# Fitting a nanobody to a hydrophobic helix face

An exposed hydrophobic patch poses a problem of fit: a binder must cover its bulky side chains closely while accommodating the polar groups around them. This site on the methylmalonic aciduria and homocystinuria type D protein from Cyanobacteriota presented isoleucine, methionine and tryptophan on a helix, bordered by charged residues and a loop tyrosine. All structures and effects on binding came from a predictive model, and none was measured.

Target sequence: MNYFNLSAFKQSHLFTLVGDESQAVEIGISSPSEYLCAHRERILPDWRNQPNMLVVVVLQRSRFELVHDTTVISDEKQRLREKFMRFGLDVAFNLRDCGYLTDLIDPRTGYPLLSHPGQIPHDDTAAVKALLGYPIIKNQCRVLVHPQWGTAVYPSILVSTAPPIMIEWAIRTIGNLHGWYDQQTQELGILTAES

Starting nanobody (VHH): EVQLVESGGGLVQPGGSLTLSCAASGFTVSNFLMAWYRQAPGKKRELVAGINPGGKPLYMDSVKGRFTISRDNAKNSVYLQMNSLRAEDTAVYYCAAAHVVRGRPVEYWGQGTLVTVSS

Co-folded model of the target and the binder:
Amino acid sequence: MNYFNLSAFKQSHLFTLVGDESQAVEIGISSPSEYLCAHRERILPDWRNQPNMLVVVVLQRSRFELVHDTTVISDEKQRLREKFMRFGLDVAFNLRDCGYLTDLIDPRTGYPLLSHPGQIPHDDTAAVKALLGYPIIKNQCRVLVHPQWGTAVYPSILVSTAPPIMIEWAIRTIGNLHGWYDQQTQELGILTAES
Amino acid sequence: EVQLVESGGGLVQPGGSLTLSCAASGFTVSNFLMAWYRQAPGKKRELVAGINPGGKPLYMDSVKGRFTISRDNAKNSVYLQMNSLRAEDTAVYYCAAAHVVRGRPVEYWGQGTLVTVSS
């Protein structure tokens, strides 16, 4: 009998939610990367004594490929950052109300919102590559490449001591309040459209 | 010695009904998030329904209106009533429980019960 299993390879949760206007978000829950484990105190100092910390990757599909430094791209990144911050704070406070330490990392600054900042910022793009294996290309800036969305992907991170089932519950419950649902809803629409 | 034991799976025709049961021992279900997951052949395991300690349910859209999760704390058990079954509901159904115990996250999983929806 195994009472404790936070090893990500056995309990990994990867799922996608969809919304209006071609919105999509992919959620991955795993153990911290080797880099985060090695630098935890410098990145997330209030988490140095939290051996059960899990990393929640939140990937939003963007309207545009995020490869250039144009005003349109900057505005899109800001829109997605604001959407993540509202969603992520709701998730974090929900899990905190259930007794789990939870925080989110500002995707622009790399610093946590609900705990003391570290000496160095978190690198969300590098974390996604380490945890999900998605490649990075360099095109004046570092850009994550999603297997289905290409470079039209915006990465963000939460951390939590909650078990993966509890994190998935919170994300799905809060996601519904933010207009994000299972892709399976589209199957009913397809059936009615083809009659 | 913690156990989750599922029962009630079987072969059923489309449009039929089944009730899955999950009996827990070694812990009290009233303090846990209880959930049903399912895994069809060649697919990843997915959440079906859950019920929190306060009794609030959550359903995936694919089963909403057809499935009902409930908890009986006196029997230390959780149930999934499945109505209007479809071929795509064919899967192994797993009972799962989650709670943080002494600063360590705890997840328990059952062995699964097979549901086959076929003519």

Residues are numbered sequentially along each chain, without an antibody numbering scheme. Initially, the binder's three CDR loops and nearby framework covered target I165, M166, E168 and W169, with CDR3 extending to target P163 and Y100. Each mutant was made from, and compared with, the best design so far, called the reference.

## 1. H99G

For H99G, in CDR3, the model expected binding to rise. The histidine had only grazed target Y100 and P163, whereas the glycine hydrogen-bonded to Y100 through its backbone. Binder P105 also gained contact with target Y100 and lost target L6. Removing the side chain may have let the main chain approach the tyrosine. This mutant became the reference.

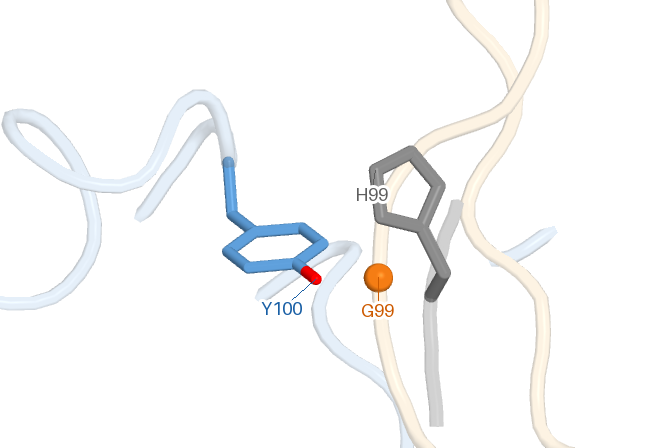
H99G beside target Y100, with the old side chain in gray, the new residue in orange and the target in blue. The close-ups each come from a single predicted structure, whose polar contacts are dashed; a bond that most other predictions lack is treated as absent in the text.

## 2. L33F

The L33F swap in CDR1 was predicted to leave the nanobody far less able to bind. Leucine had rested against target M166 and W169, but with phenylalanine the complex could not be modelled reliably. A rigid ring may have been too large for the space beside the helix. The reference kept L33.

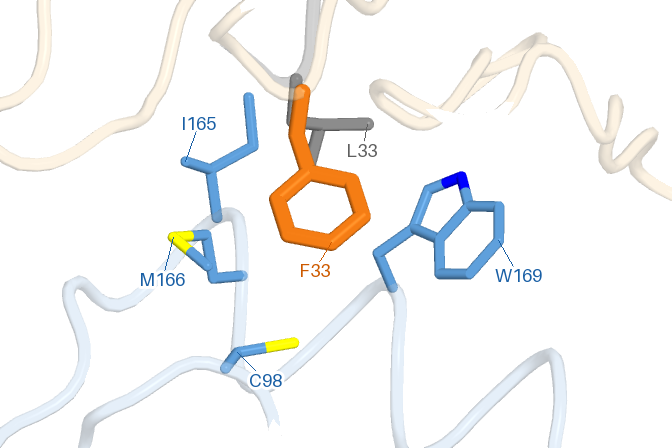
L33F with target C98, I165, M166 and W169.

## 3. G50L

The model flagged G50L, in CDR2, as probably binding much more loosely than the reference. Glycine had made marginal contact with target W169, and the mutant had no dependable placement. The added side chain plausibly crowded the tryptophan or the binder residues around it, since light contact need not mean spare room. G50 stayed.

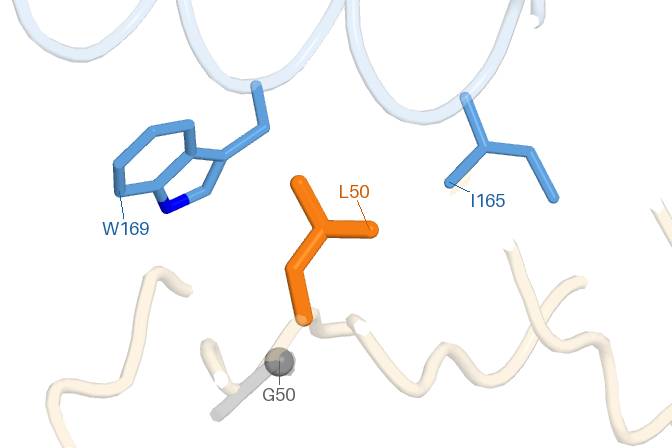
G50L with target I165 and W169.

## 4. G50V and P105H

Introduced together into the reference, G50V and P105H produced a large predicted loss in binding. Binder G50 had bordered target W169, while P105 in CDR3 had nestled among target N52, Y100, T161 and P163. No trustworthy complex emerged. Valine added bulk and histidine replaced a compact ring with a larger, polar one, so either could have been responsible. Neither was kept.

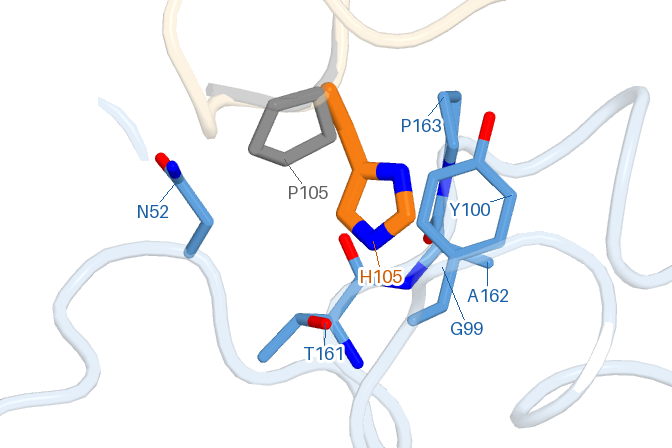
P105H laid onto the earlier design's pose, near target N52, Y100, T161 and P163.

## 5. G99I

With G99I, binding was expected to fall steeply. The backbone of binder G99 had hydrogen-bonded to target Y100, while the isoleucine's contacts could not be assigned with confidence. A β-branched residue takes up space and restricts the main chain, either of which might have hindered that close approach. Glycine was retained.

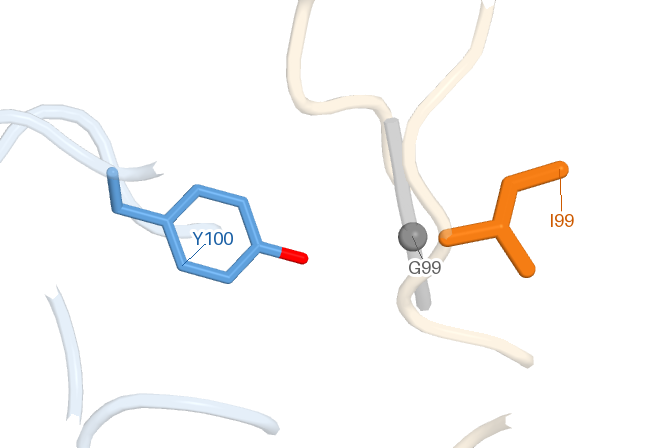
G99I beside target Y100.

## 6. P105L

The P105L mutant was predicted to be much less able to bind. Proline had lain against target N52, Y100, T161 and P163, and leucine yielded no convincing arrangement. Both are nonpolar, which suggested that proline's compact shape or its restraint of CDR3 mattered more than hydrophobicity. P105 remained.

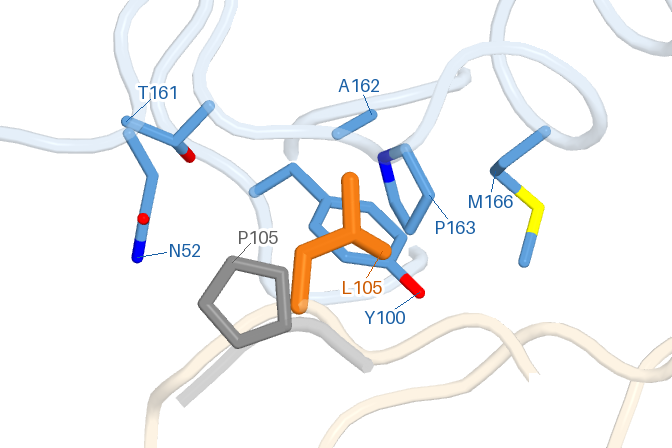
P105L superimposed on the earlier design's pose, near target N52, Y100, T161 and P163.

## 7. V100I

The model marked V100I, in CDR3, as probably binding far more tightly than the reference. Valine had packed against target Y100 alone, while isoleucine kept that contact and also reached target G99. One extra carbon apparently let it cover more of this loop, where the target's glycine leaves the backbone accessible. The new reference carried H99G and V100I.

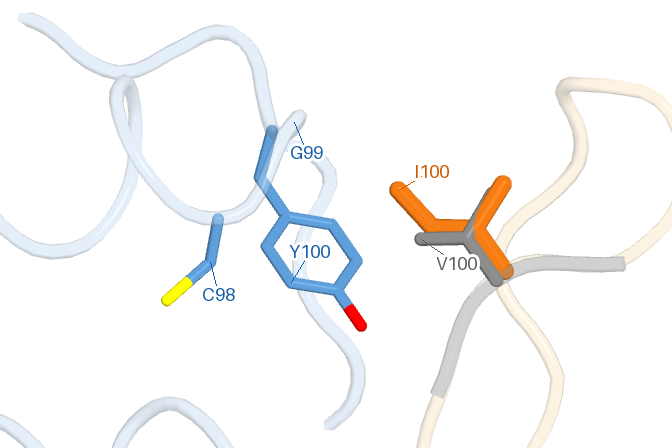
V100I with target C98, G99 and Y100.

## 8. E107F

Placed in the reference, E107F caused a large computed loss in binding. This CDR3 glutamate had lain along target P163 and I165 and hydrogen-bonded to the I165 backbone. The mutant could not be positioned reliably. Backbone amides near the start of a helix often need an acceptor, and phenylalanine's inability to supply one was a likely cause. E107 was kept.

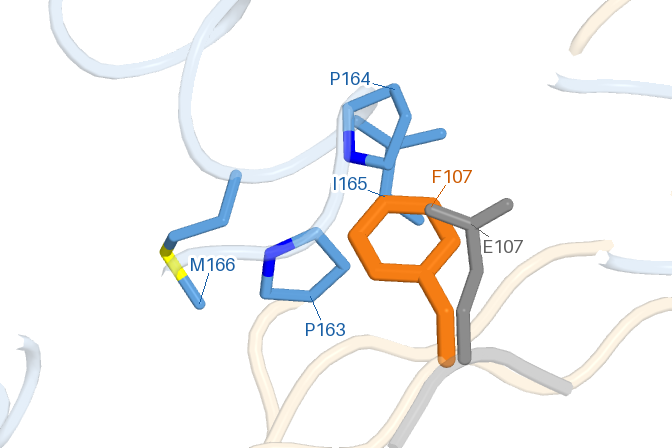
E107F laid onto the earlier design's pose, beside target P163, P164, I165 and M166.

## 9. L58F and A98I

For L58F with A98I, the model expected binding to drop sharply. Binder L58 in CDR2 had contacted target W169, R172 and T173, and A98 in CDR3 had fitted against target P163, I165 and M166. The mutant's geometry remained uncertain. Both swaps enlarged residues already touching the target, so crowding was plausible, but their effects could not be separated. Both were set aside.

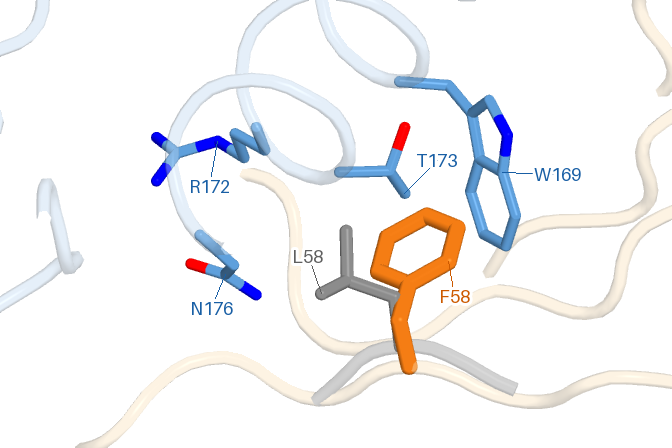
L58F superimposed on the earlier design's pose, beside target W169, R172, T173 and N176.

## 10. L33F

In the reference now carrying I100, L33F was predicted to leave the binder far less able to bind. This time a complex could be modelled, and phenylalanine met target I165, M166 and W169, just as leucine had.

Elsewhere, binder L58 lost target T173, and binder D61 lost both a backbone hydrogen bond and a like-charge approach to target D182. Binder Y37, R45 and P105 gained contacts with target F9, A8 and F4, respectively. The ring seemed to have shifted the nanobody's seating, even though its own partners were unchanged. L33 stayed.

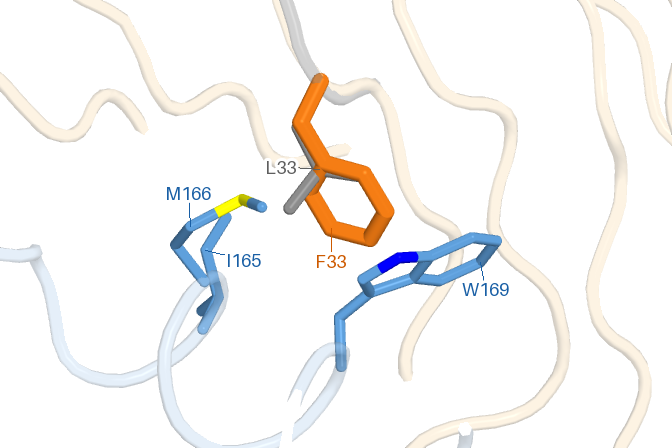
L33F with target I165, M166 and W169.

## 11. L58N

L58N was flagged as probably a much looser binder in the model. Leucine had covered target W169, R172 and T173, whereas asparagine gave no credible complex. The two are broadly similar in shape, so the loss likely reflected putting a polar amide against the tryptophan's nonpolar surface. The reference was unchanged.

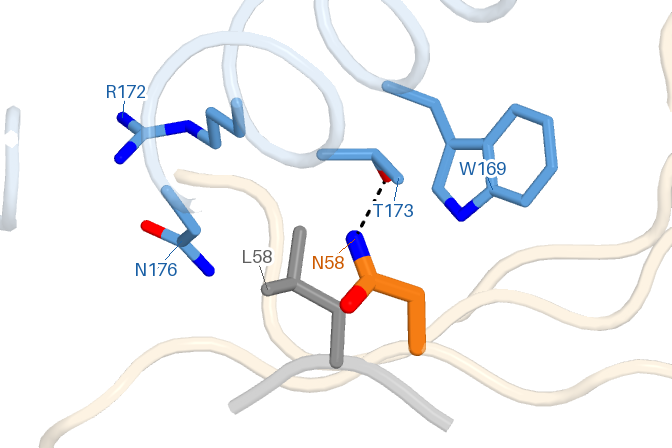
L58N with target W169, R172, T173 and N176.

## 12. L33A

Introduced into the reference, L33A brought a large predicted loss in binding. Leucine had bridged target I165, M166 and W169, and the alanine mutant could not be placed with confidence. A methyl group was presumably too short to span this patch. Together with the phenylalanine results, this suggested a narrow size preference, and leucine was retained.

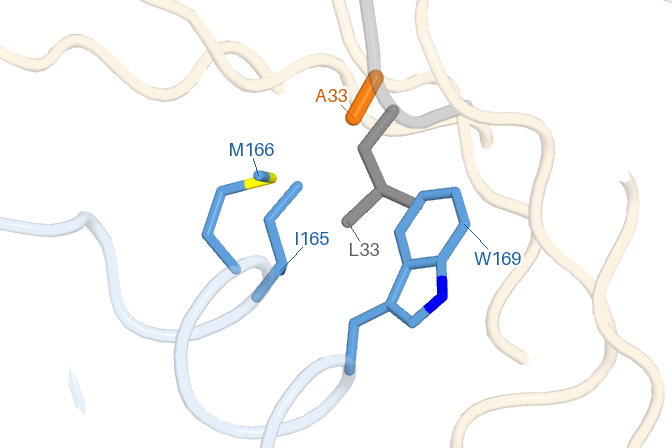
L33A with target I165, M166 and W169.

## 13. I51V and G99N

With I51V and G99N, binding was expected to fall substantially. Binder I51 in CDR2 had lacked a steady target contact, and valine only brushed target W169. Asparagine at binder position 99 lost the backbone hydrogen bond to target Y100 and merely skimmed target Y100 and P163, while binder P105 gained target N52. The lost bond fitted the pattern seen with histidine, although a contribution from I51V could not be excluded. Neither swap was kept.

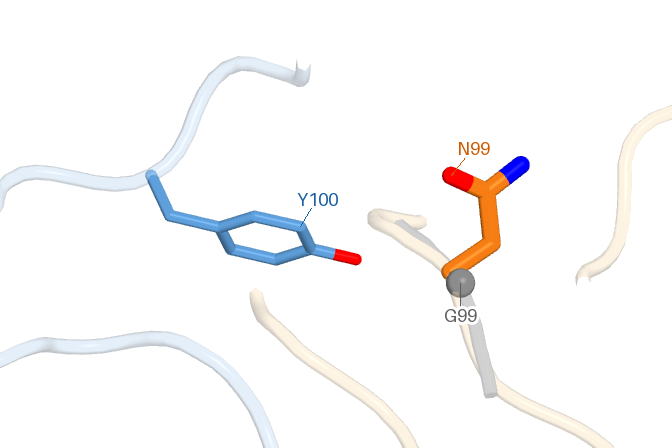
G99N beside target Y100.

## 14. P57L and I100L

Together, P57L and I100L were predicted to leave the nanobody better able to bind. Binder P57 in CDR2 had made no consistent contact, and its replacement touched target W169 only lightly, but neighbouring binder K56 now lay against target W169 and T173. Binder L100 kept isoleucine's contacts with target G99 and Y100. Removing proline may have freed CDR2 to settle onto the helix, though neither swap was tested alone. Both entered the reference.

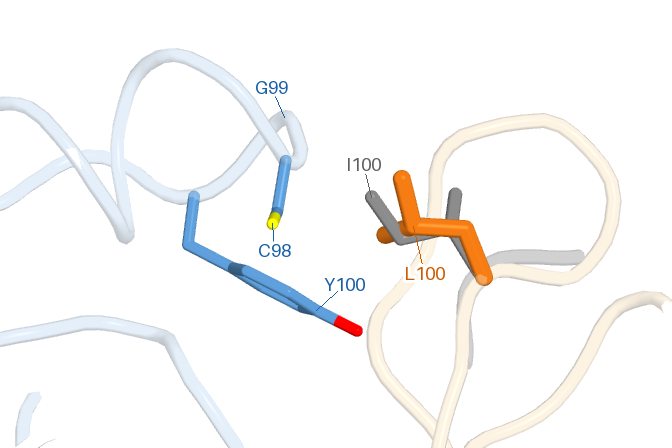
I100L with target C98, G99 and Y100.

## 15. L33D and V106T

The model flagged L33D with V106T as probably binding far more weakly. Binder L33 had covered target I165, M166 and W169, whereas V106 in CDR3 had scarcely reached target P163. No reliable structure resulted. The cost of burying a carboxylate against nonpolar residues was the likelier explanation, but the pairing left this unproven. The reference stood.

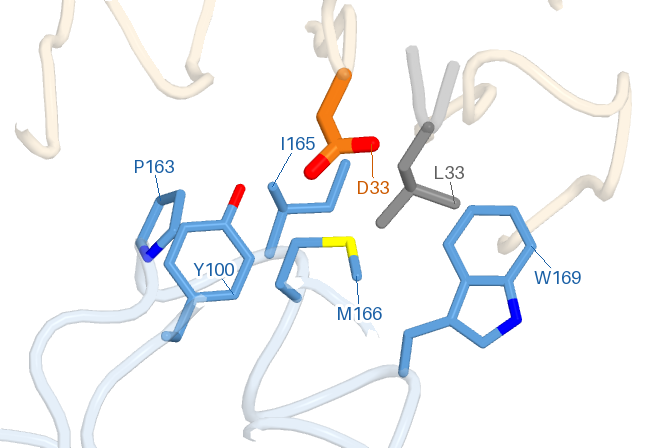
L33D with target Y100, P163, I165, M166 and W169.

## 16. L100N

Placed in the reference, L100N produced essentially no net change in predicted binding. Leucine had packed against target G99 and Y100. Asparagine kept the tyrosine contact and hydrogen-bonded to the backbone of target C98, so a polar bond may have compensated for lost packing. With no clear gain, L100 was retained.

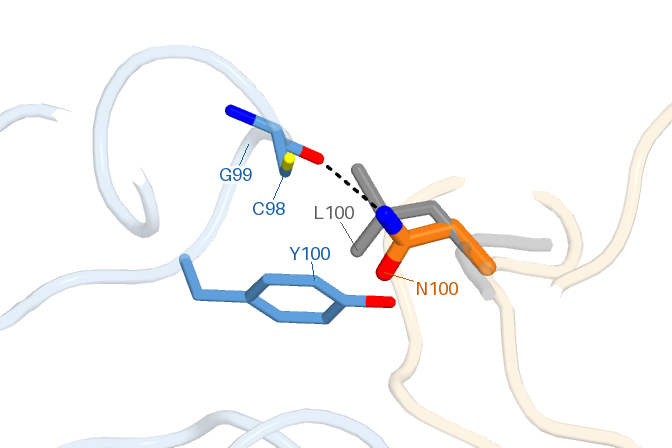
L100N with target C98, G99 and Y100.

## The resulting design

The best design overall was mutant 14, which differed from the start by P57L, H99G and V100L. It was predicted to bind far better than the starting nanobody, and its interface was modelled with confidence.

Final sequence: EVQLVESGGGLVQPGGSLTLSCAASGFTVSNFLMAWYRQAPGKKRELVAGINPGGKLLYMDSVKGRFTISRDNAKNSVYLQMNSLRAEDTAVYYCAAAGLVRGRPVEYWGQGTLVTVSS

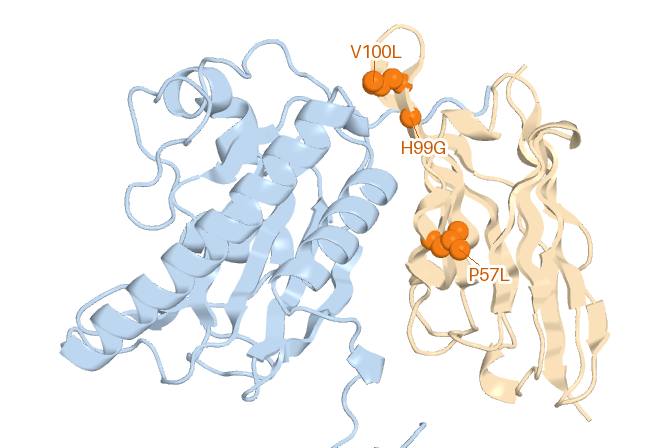
The whole final complex, with the target pale blue, the binder pale orange and the side chains that differ from the start as orange spheres.

## What this target wants from a binder

Against the helix face of target I165, M166 and W169, the predictions favored medium-sized aliphatic side chains, namely leucine at binder positions 33 and 58. Near target Y100 and P163, they favored glycine at binder position 99 and proline at 105. Binder position 100 appeared to need more reach than valine offered, but accepted either nonpolar or amide chemistry. Leucine at 57 was favored only as part of a pair.

Polar contacts flanked this core, with binder E107 bonded to the target I165 backbone and framework Y37, which was never varied, bonded to target E168. The predictions argued against an aromatic ring at binder position 107, a much larger or smaller residue at 33, a polar one at 58, and bulk at 50, 99 or 105. Less certainly, from paired swaps, they also disfavored charge at 33 and enlargement of binder A98.